The starting design is a helical minibinder of 65 residues, modelled against a bacterial bifunctional deaminase-reductase C-terminal domain-containing protein from Micrococcales. All structures and binding changes described here are computed predictions, not laboratory measurements.

Target sequence: MSTVSAGFSVSLDGFVADEKDDISALYGWMVGAVQQDTELDDMEYTDQGKDANEARSAAFGAIVSGRRTFDLAKGWGGQHPLGVPVVILTHEVPTEWANDGKPFTFVTGGVAEAVAKAKEIAGDDTVAVCGPDVMRQCLEEGLLDEIGVDLVPTLLGKGVPFFAGEGPVQLEKVSADDADGVTHLRYRVVR

Starting binder sequence: GIKITEKMYKILIALMAIFLFGEPFSFFDDDGESFEDLIDDLTPEEEEAVKKLFKKLLKFHFKKR

A model of the two together, with the target as the first chain:
Amino acid sequence: MSTVSAGFSVSLDGFVADEKDDISALYGWMVGAVQQDTELDDMEYTDQGKDANEARSAAFGAIVSGRRTFDLAKGWGGQHPLGVPVVILTHEVPTEWANDGKPFTFVTGGVAEAVAKAKEIAGDDTVAVCGPDVMRQCLEEGLLDEIGVDLVPTLLGKGVPFFAGEGPVQLEKVSADDADGVTHLRYRVVR
Amino acid sequence: GIKITEKMYKILIALMAIFLFGEPFSFFDDDGESFEDLIDDLTPEEEEAVKKLFKKLLKFHFKKR
């Protein structure tokens, strides 16, 4: 049975992007952390194909994404960078992609149908939900199991809120860890 | 480790925004720029480095605590 998870870097004051939809203040820490990782410097140059297979087997099996992300990325050039199947929640299937044979599944029946399809694709692997609007819809329908937050020591003042849905939504803390100047939080959604 | 140019950094942040969010992001705020357009401006060496770094960023993100 798949776990359905969403995760974001979030400002201390609760935003996932600034008023210009810029995320650089919230994700620069992650680029820095990856630059300093000796695995990248020492191992990936010598065994790249093996890492890709191992990452897929350990990480997740499907992604649920919104239509706007798909359009802005222009379908990621035909394949998601991780090579993971993507289910796109949309009101209408885009004409240019309808018979394309790409690893995208378009769903028009709502978020519950999208998650069900993603679980079918993922098997026992994790389903990742991308975007705060899709996350909110999943929470509203009781479909989200876990939330991950990288709490960045930055105040944005205004921006795109992490959660703009109907609450309260009860969460149970699973873990809290400090690394790379950031507090990493994991919660289970209580239903 | 790997030396990241300003162009590579912007591309990595844009990729993170596209992949990890659904919305919003600002790096593609006009229709003339796409993921493929950003990649096309890179040298072959830069493109390979960006691909490796981006996959590592995604692995890092999805190995969640």

Two binder helices make most of the contacts. Helix 1 lies along target I23, Y27 and V31 and ends with F21 among target F8, V16 and P132, after which a loop passes target D21 and T69. Helix 4 sets L57 and F60 against target M30 and V34, and F62 against target F60, L82 and A128. Each round applies its swaps to the baseline, the best design so far.

Round 1 combines F25Y, E33L and E48R, and ranks level with the start, which remains the baseline. Binder F25 only grazes target D21, and the tyrosine makes no lasting contact. Positions 33 and 48 stay clear of the target before and after, which probably explains the indifference.

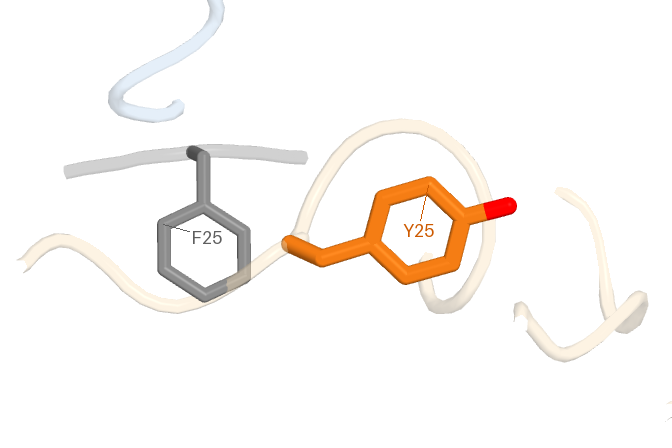
F25Y, with the old binder laid onto the new pose and no target residue near enough to draw; close-ups show old side chains in gray, new ones in orange and target residues in blue. These views use one predicted model apiece and draw its polar contacts as dashes; the text counts only contacts that most of the models share.

Round 2 makes Y9A and I13F in helix 1, and ranks worse. In the baseline, Y9 rests on target V31 and I13 on target I23, S24 and Y27. The variant cannot be placed with confidence, so its contacts are unknown. Either removing one ring or forcing in another could spoil the helix's fit.

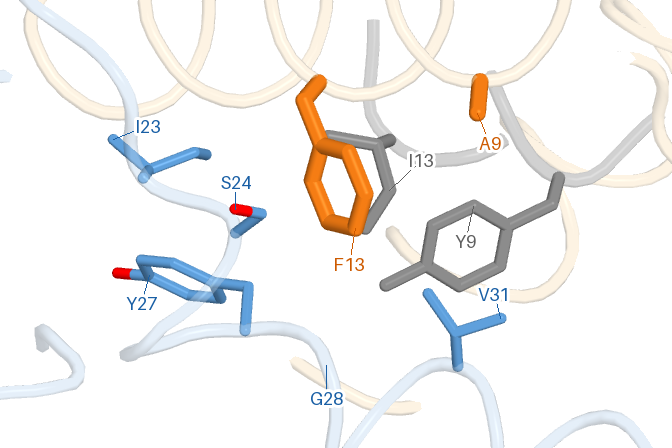
Y9A and I13F, with target I23, S24, Y27, G28 and V31.

In round 3, F21L with E23R is computed to be favorable and becomes the baseline. Leucine keeps target F8 and V16 but gives up the ring's contacts with I23, Y27 and P132. In the loop, E23 only skims target R68 and P132, whereas arginine lies against V160 and forms a salt bridge with D21. Bringing a positive charge to this aspartate is a plausible source of the gain, though the swaps are not tested separately.

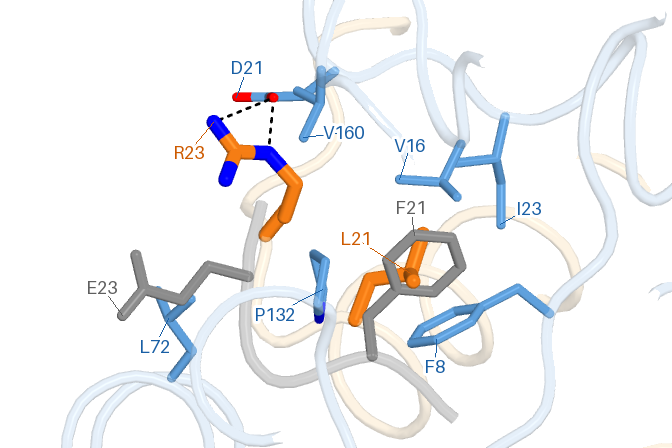
F21L and E23R, with target F8, V16, D21, P132 and V160.

Round 4 pairs F19L with R23D and is far inferior by the score. Binder position 19 trades target A73 and P81 for C130 while keeping W76. The new aspartate pairs with target R68, abandoning D21 and V160, and binder L21 slips off target F8. One salt bridge may be a poor substitute for another when the exchange disturbs the surrounding packing.

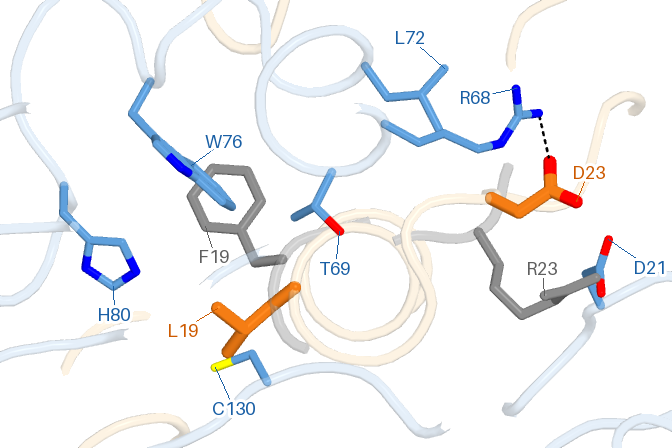
F19L and R23D, with target D21, R68, W76 and C130.

Round 5, I13M with R65M, ranks better, and both swaps are carried forward. M13 touches the same target I23, S24 and Y27 as isoleucine. At the binder's C-terminus, arginine lies on target G7, while methionine covers S5, A6 and A128, small strand residues that plausibly suit an uncharged, flexible chain. Binder Y9, K56 and K59 also gain hydrogen bonds to the target backbone, so the benefit may be distributed.

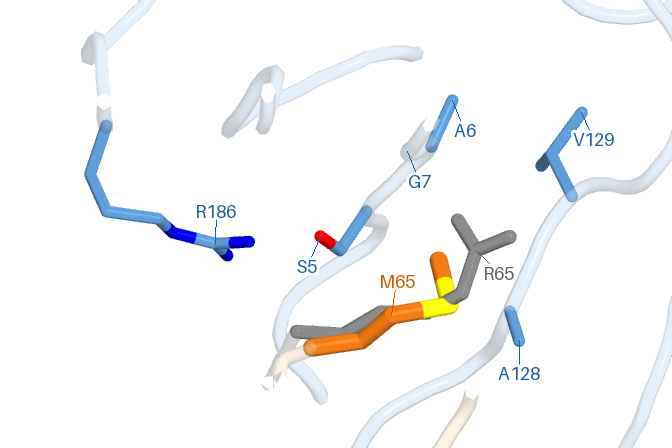
R65M, with target S5, A6, G7 and A128.

L21W and F54M follow in round 6 and are computed to be strongly unfavorable. Tryptophan keeps target F8, loses V16 and reaches A17, I23 and P132, with a backbone hydrogen bond to T69. M54 loses a marginal contact with target P81, and binder K56 and K59 lose their new hydrogen bonds. Although it touches more residues than leucine, the indole may be too bulky to let the binder seat properly.

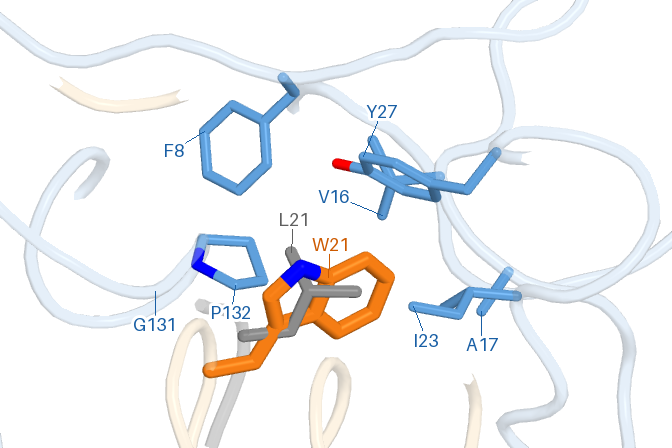
L21W, with target F8, V16, A17, I23 and P132.

Round 7 introduces G22N and F62H with no appreciable change in rank, and neither is kept. Where glycine makes only glancing contact, N22 meets target G66 and hydrogen bonds to R68 and T69. H62 retains target F60 but loses Y45, I63, L82, A128 and C130. A gain in the loop may offset a loss on this largely hydrophobic patch, or both may matter little.

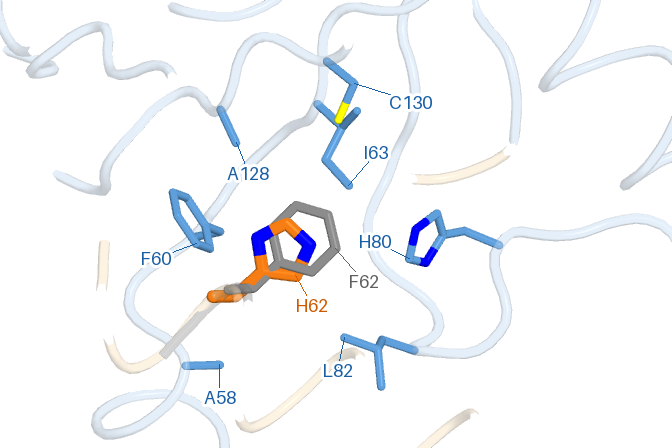
F62H, with target F60, I63, L82, A128 and C130.

For round 8, F19Y and K55R are neutral by the score, leaving the baseline in place. Y19 lies against target A73, W76 and P81 just as phenylalanine does, so its hydroxyl appears to add little. Binder position 55 exchanges contact with target L82 for a hydrogen bond to the backbone of P81.

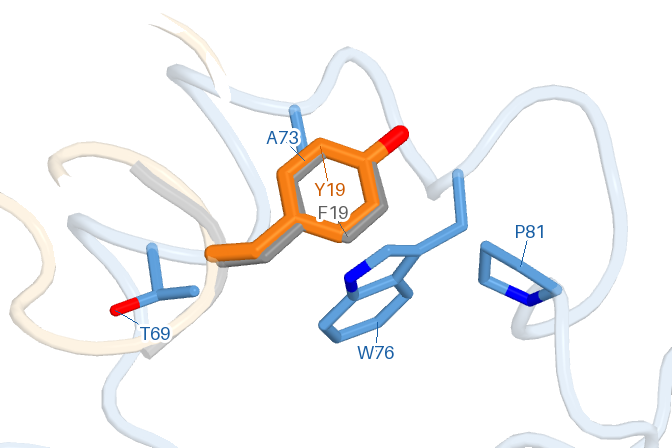
F19Y, with target A73, W76 and P81.

Round 9 tests S26D and F54Y, which together rank worse. Binder S26 hydrogen bonds to the backbone of target K20, but aspartate holds no stable contact. Y54 sits more firmly on target P81, while binder M16 leaves target Y27 and binder F19 leaves A73 and W76. The cost may come from this loosening of helix 1, or from adding an acid near the target's D21.

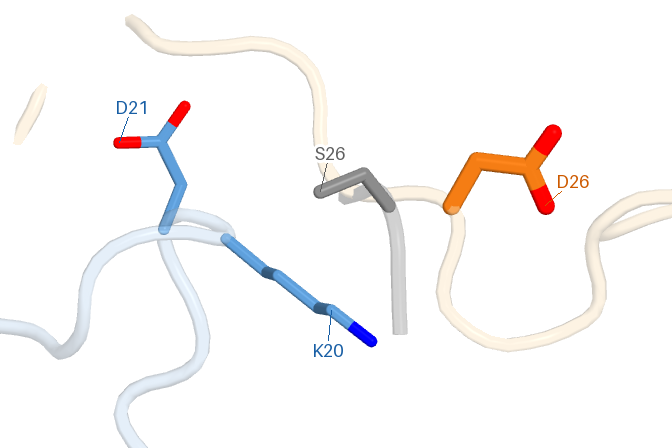
S26D, with target K20 and D21.

In round 10, P24K with F25P is superior by the score and gives a new baseline. Lysine preserves the contact of binder position 24 with target L72, and P25 rests on target D21, which F25 does not steadily reach. Binder G22 regains a backbone hydrogen bond to target R68. Shifting the rigid proline by one position may shape the loop to follow the target more closely.

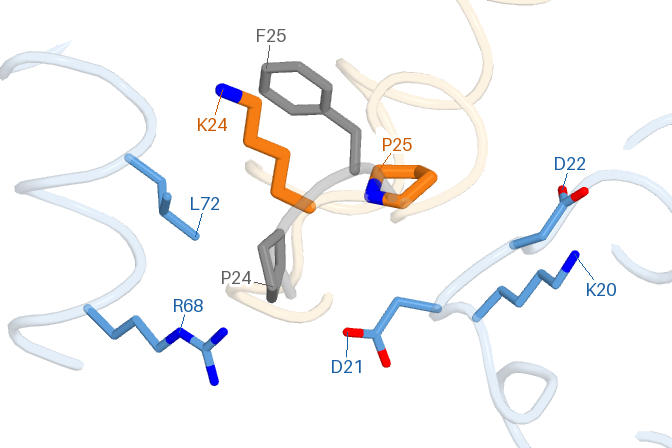
P24K and F25P, with target D21, R68 and L72.

Round 11 makes R23M and F62L, a pair computed to be unfavorable. M23 still touches target D21 and V160 and adds P132, but it cannot form the salt bridge. L62 keeps only target F60, losing I63, L82, A128 and C130. Histidine gives up those contacts in round 7 with no net penalty, which casts more suspicion on the lost charge without isolating it.

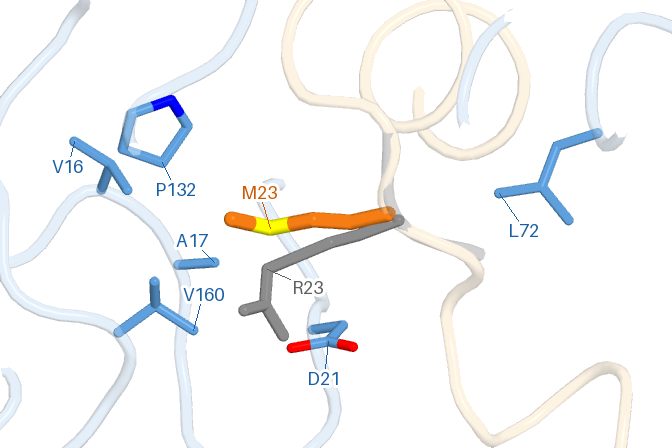
R23M, with target D21, P132 and V160.

Round 12 restores two starting residues through R23E and M65R, and ranks worse. E23 forms a salt bridge with target R68 but sits close to the like-charged D21 and loses V160. R65 leaves target S5, A6 and A128 for G7 and a salt bridge with D150. Neither new ion pair rescues the variant, which is consistent with rounds 3 and 5.

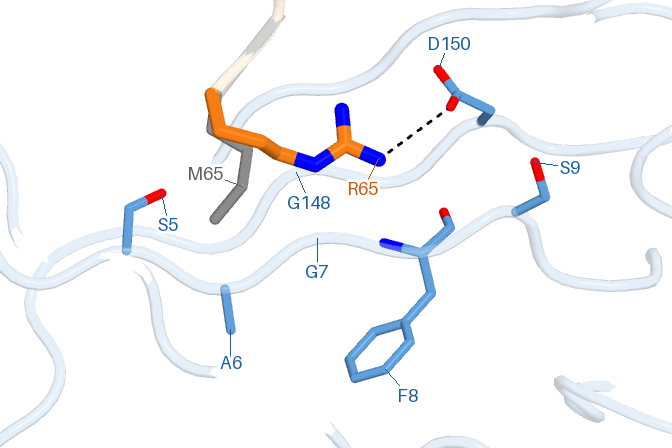
M65R, with target S5, A6, G7 and D150.

K24N and D30M, in round 13, leave the rank essentially unchanged and are not retained. Asparagine meets target L72 as lysine does. M30 gives up the binder's salt bridge with target K20 and only brushes L72 and K74. Neither charge appears essential to the predicted binding.

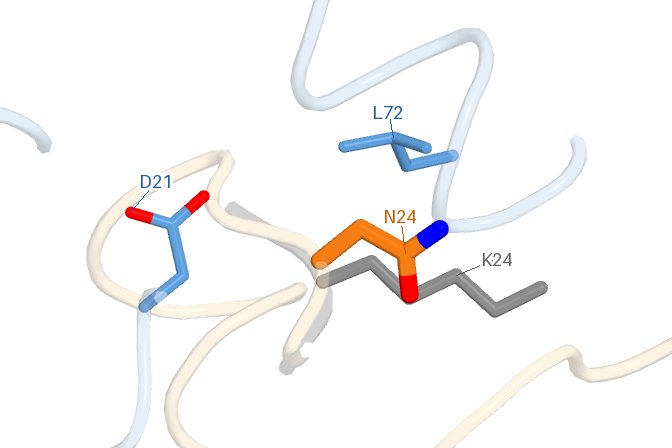
K24N, with target D21 and L72.

Round 14 brings together M16L, F19T and L57V; the set is computed to be favorable and is adopted. L16 loses target Y27 and only grazes I23. T19 gives up target A73 and P81 but stays against W76 and hydrogen bonds to it, while V57 keeps target M30, V31 and V34. Binder I2 and L53 gain contacts with target Q35, and binder L12 with V31. The smaller side chains may let both helices settle, and the threonine hydroxyl offers W76 a polar partner that leucine in round 4 cannot.

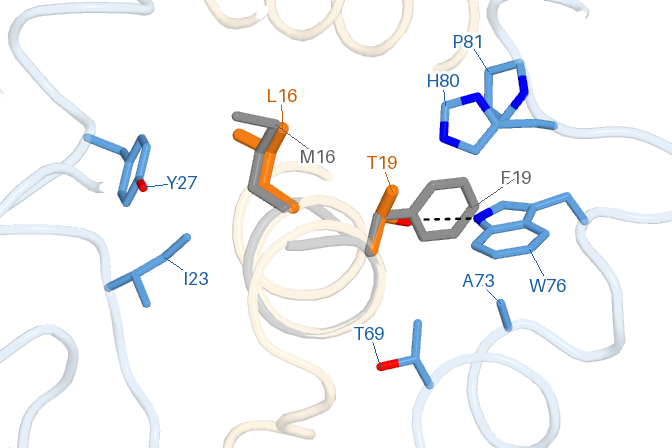
F19T and M16L, with target I23, Y27, A73, W76 and P81.

Round 15 applies K3E, S26R and F27Y, ranks about the same, and leaves the baseline standing. Binder position 3 stays off the target. R26 replaces serine's side-chain hydrogen bond to target K20 with one to the backbone of E19, and lies along K20 with the backbone-to-backbone bond intact. Y27 of the binder has a looser hold on target D22 than phenylalanine does.

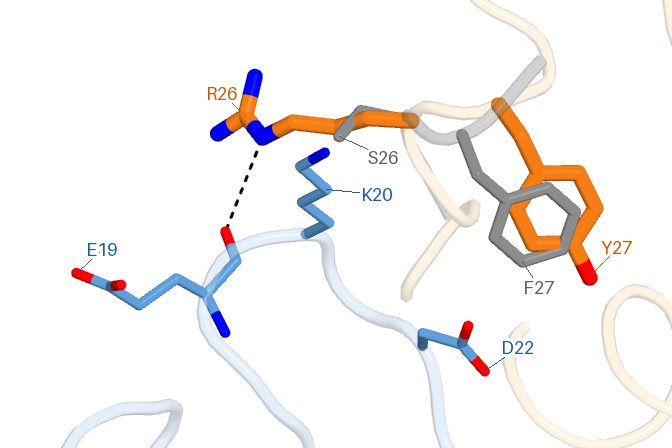
S26R and F27Y, with target E19, K20 and D22.

In round 16, G1S with S26R is likewise neutral by the score and is set aside. The binder's first residue loses a faint contact with target Q35. R26 again lies along target K20 and keeps the backbone-to-backbone hydrogen bond, suggesting that the serine hydroxyl is dispensable.

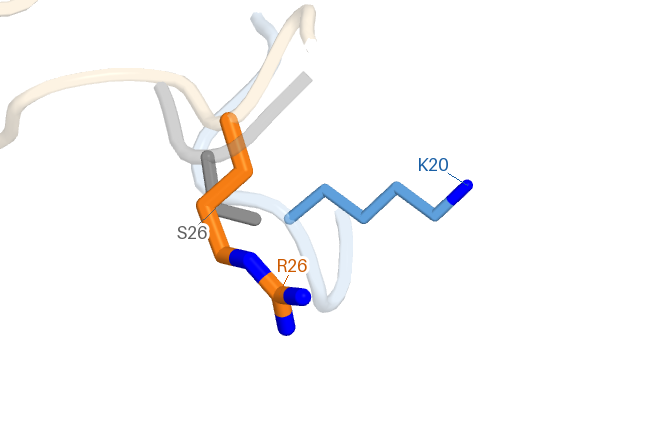
S26R, with target K20.

The best design overall is the baseline from round 14, which ranks far better than the start and has a confidently predicted interface. It carries I13M, M16L, F19T, F21L, E23R, P24K, F25P, L57V and R65M.

Final binder sequence: GIKITEKMYKILMALLAITLLGRKPSFFDDDGESFEDLIDDLTPEEEEAVKKLFKKVLKFHFKKM

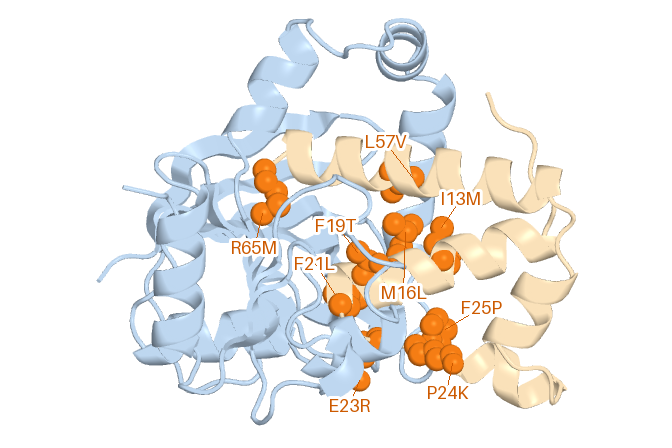
The final complex, with the target in pale blue, the binder in pale orange and the side chains that differ from the start as orange spheres.

Because every round changes several residues, preferences at single positions remain inferences. The predictions favor two largely hydrophobic helical faces. On helix 1, these contacts come from Y9 on target V31, methionine at 13 on target I23, S24 and Y27, a small hydroxyl-bearing residue at 19 beside target W76, and a medium aliphatic residue at 21 on target F8 and V16. On helix 4, binder V57 and F60 cover target M30 and V34, and binder F62 covers the patch around target L82, with an uncharged methionine at 65 reaching the target strand at S5 to G7. In the loop, the predictions favor arginine at 23 paired with target D21, and proline at 25, while positions 24, 26 and 30 tolerate some change. The choices to avoid, each seen in a variant that ranks worse, are tryptophan at 21, an acid or methionine at 23, aspartate at 26, arginine at 65, and alanine at 9 combined with phenylalanine at 13.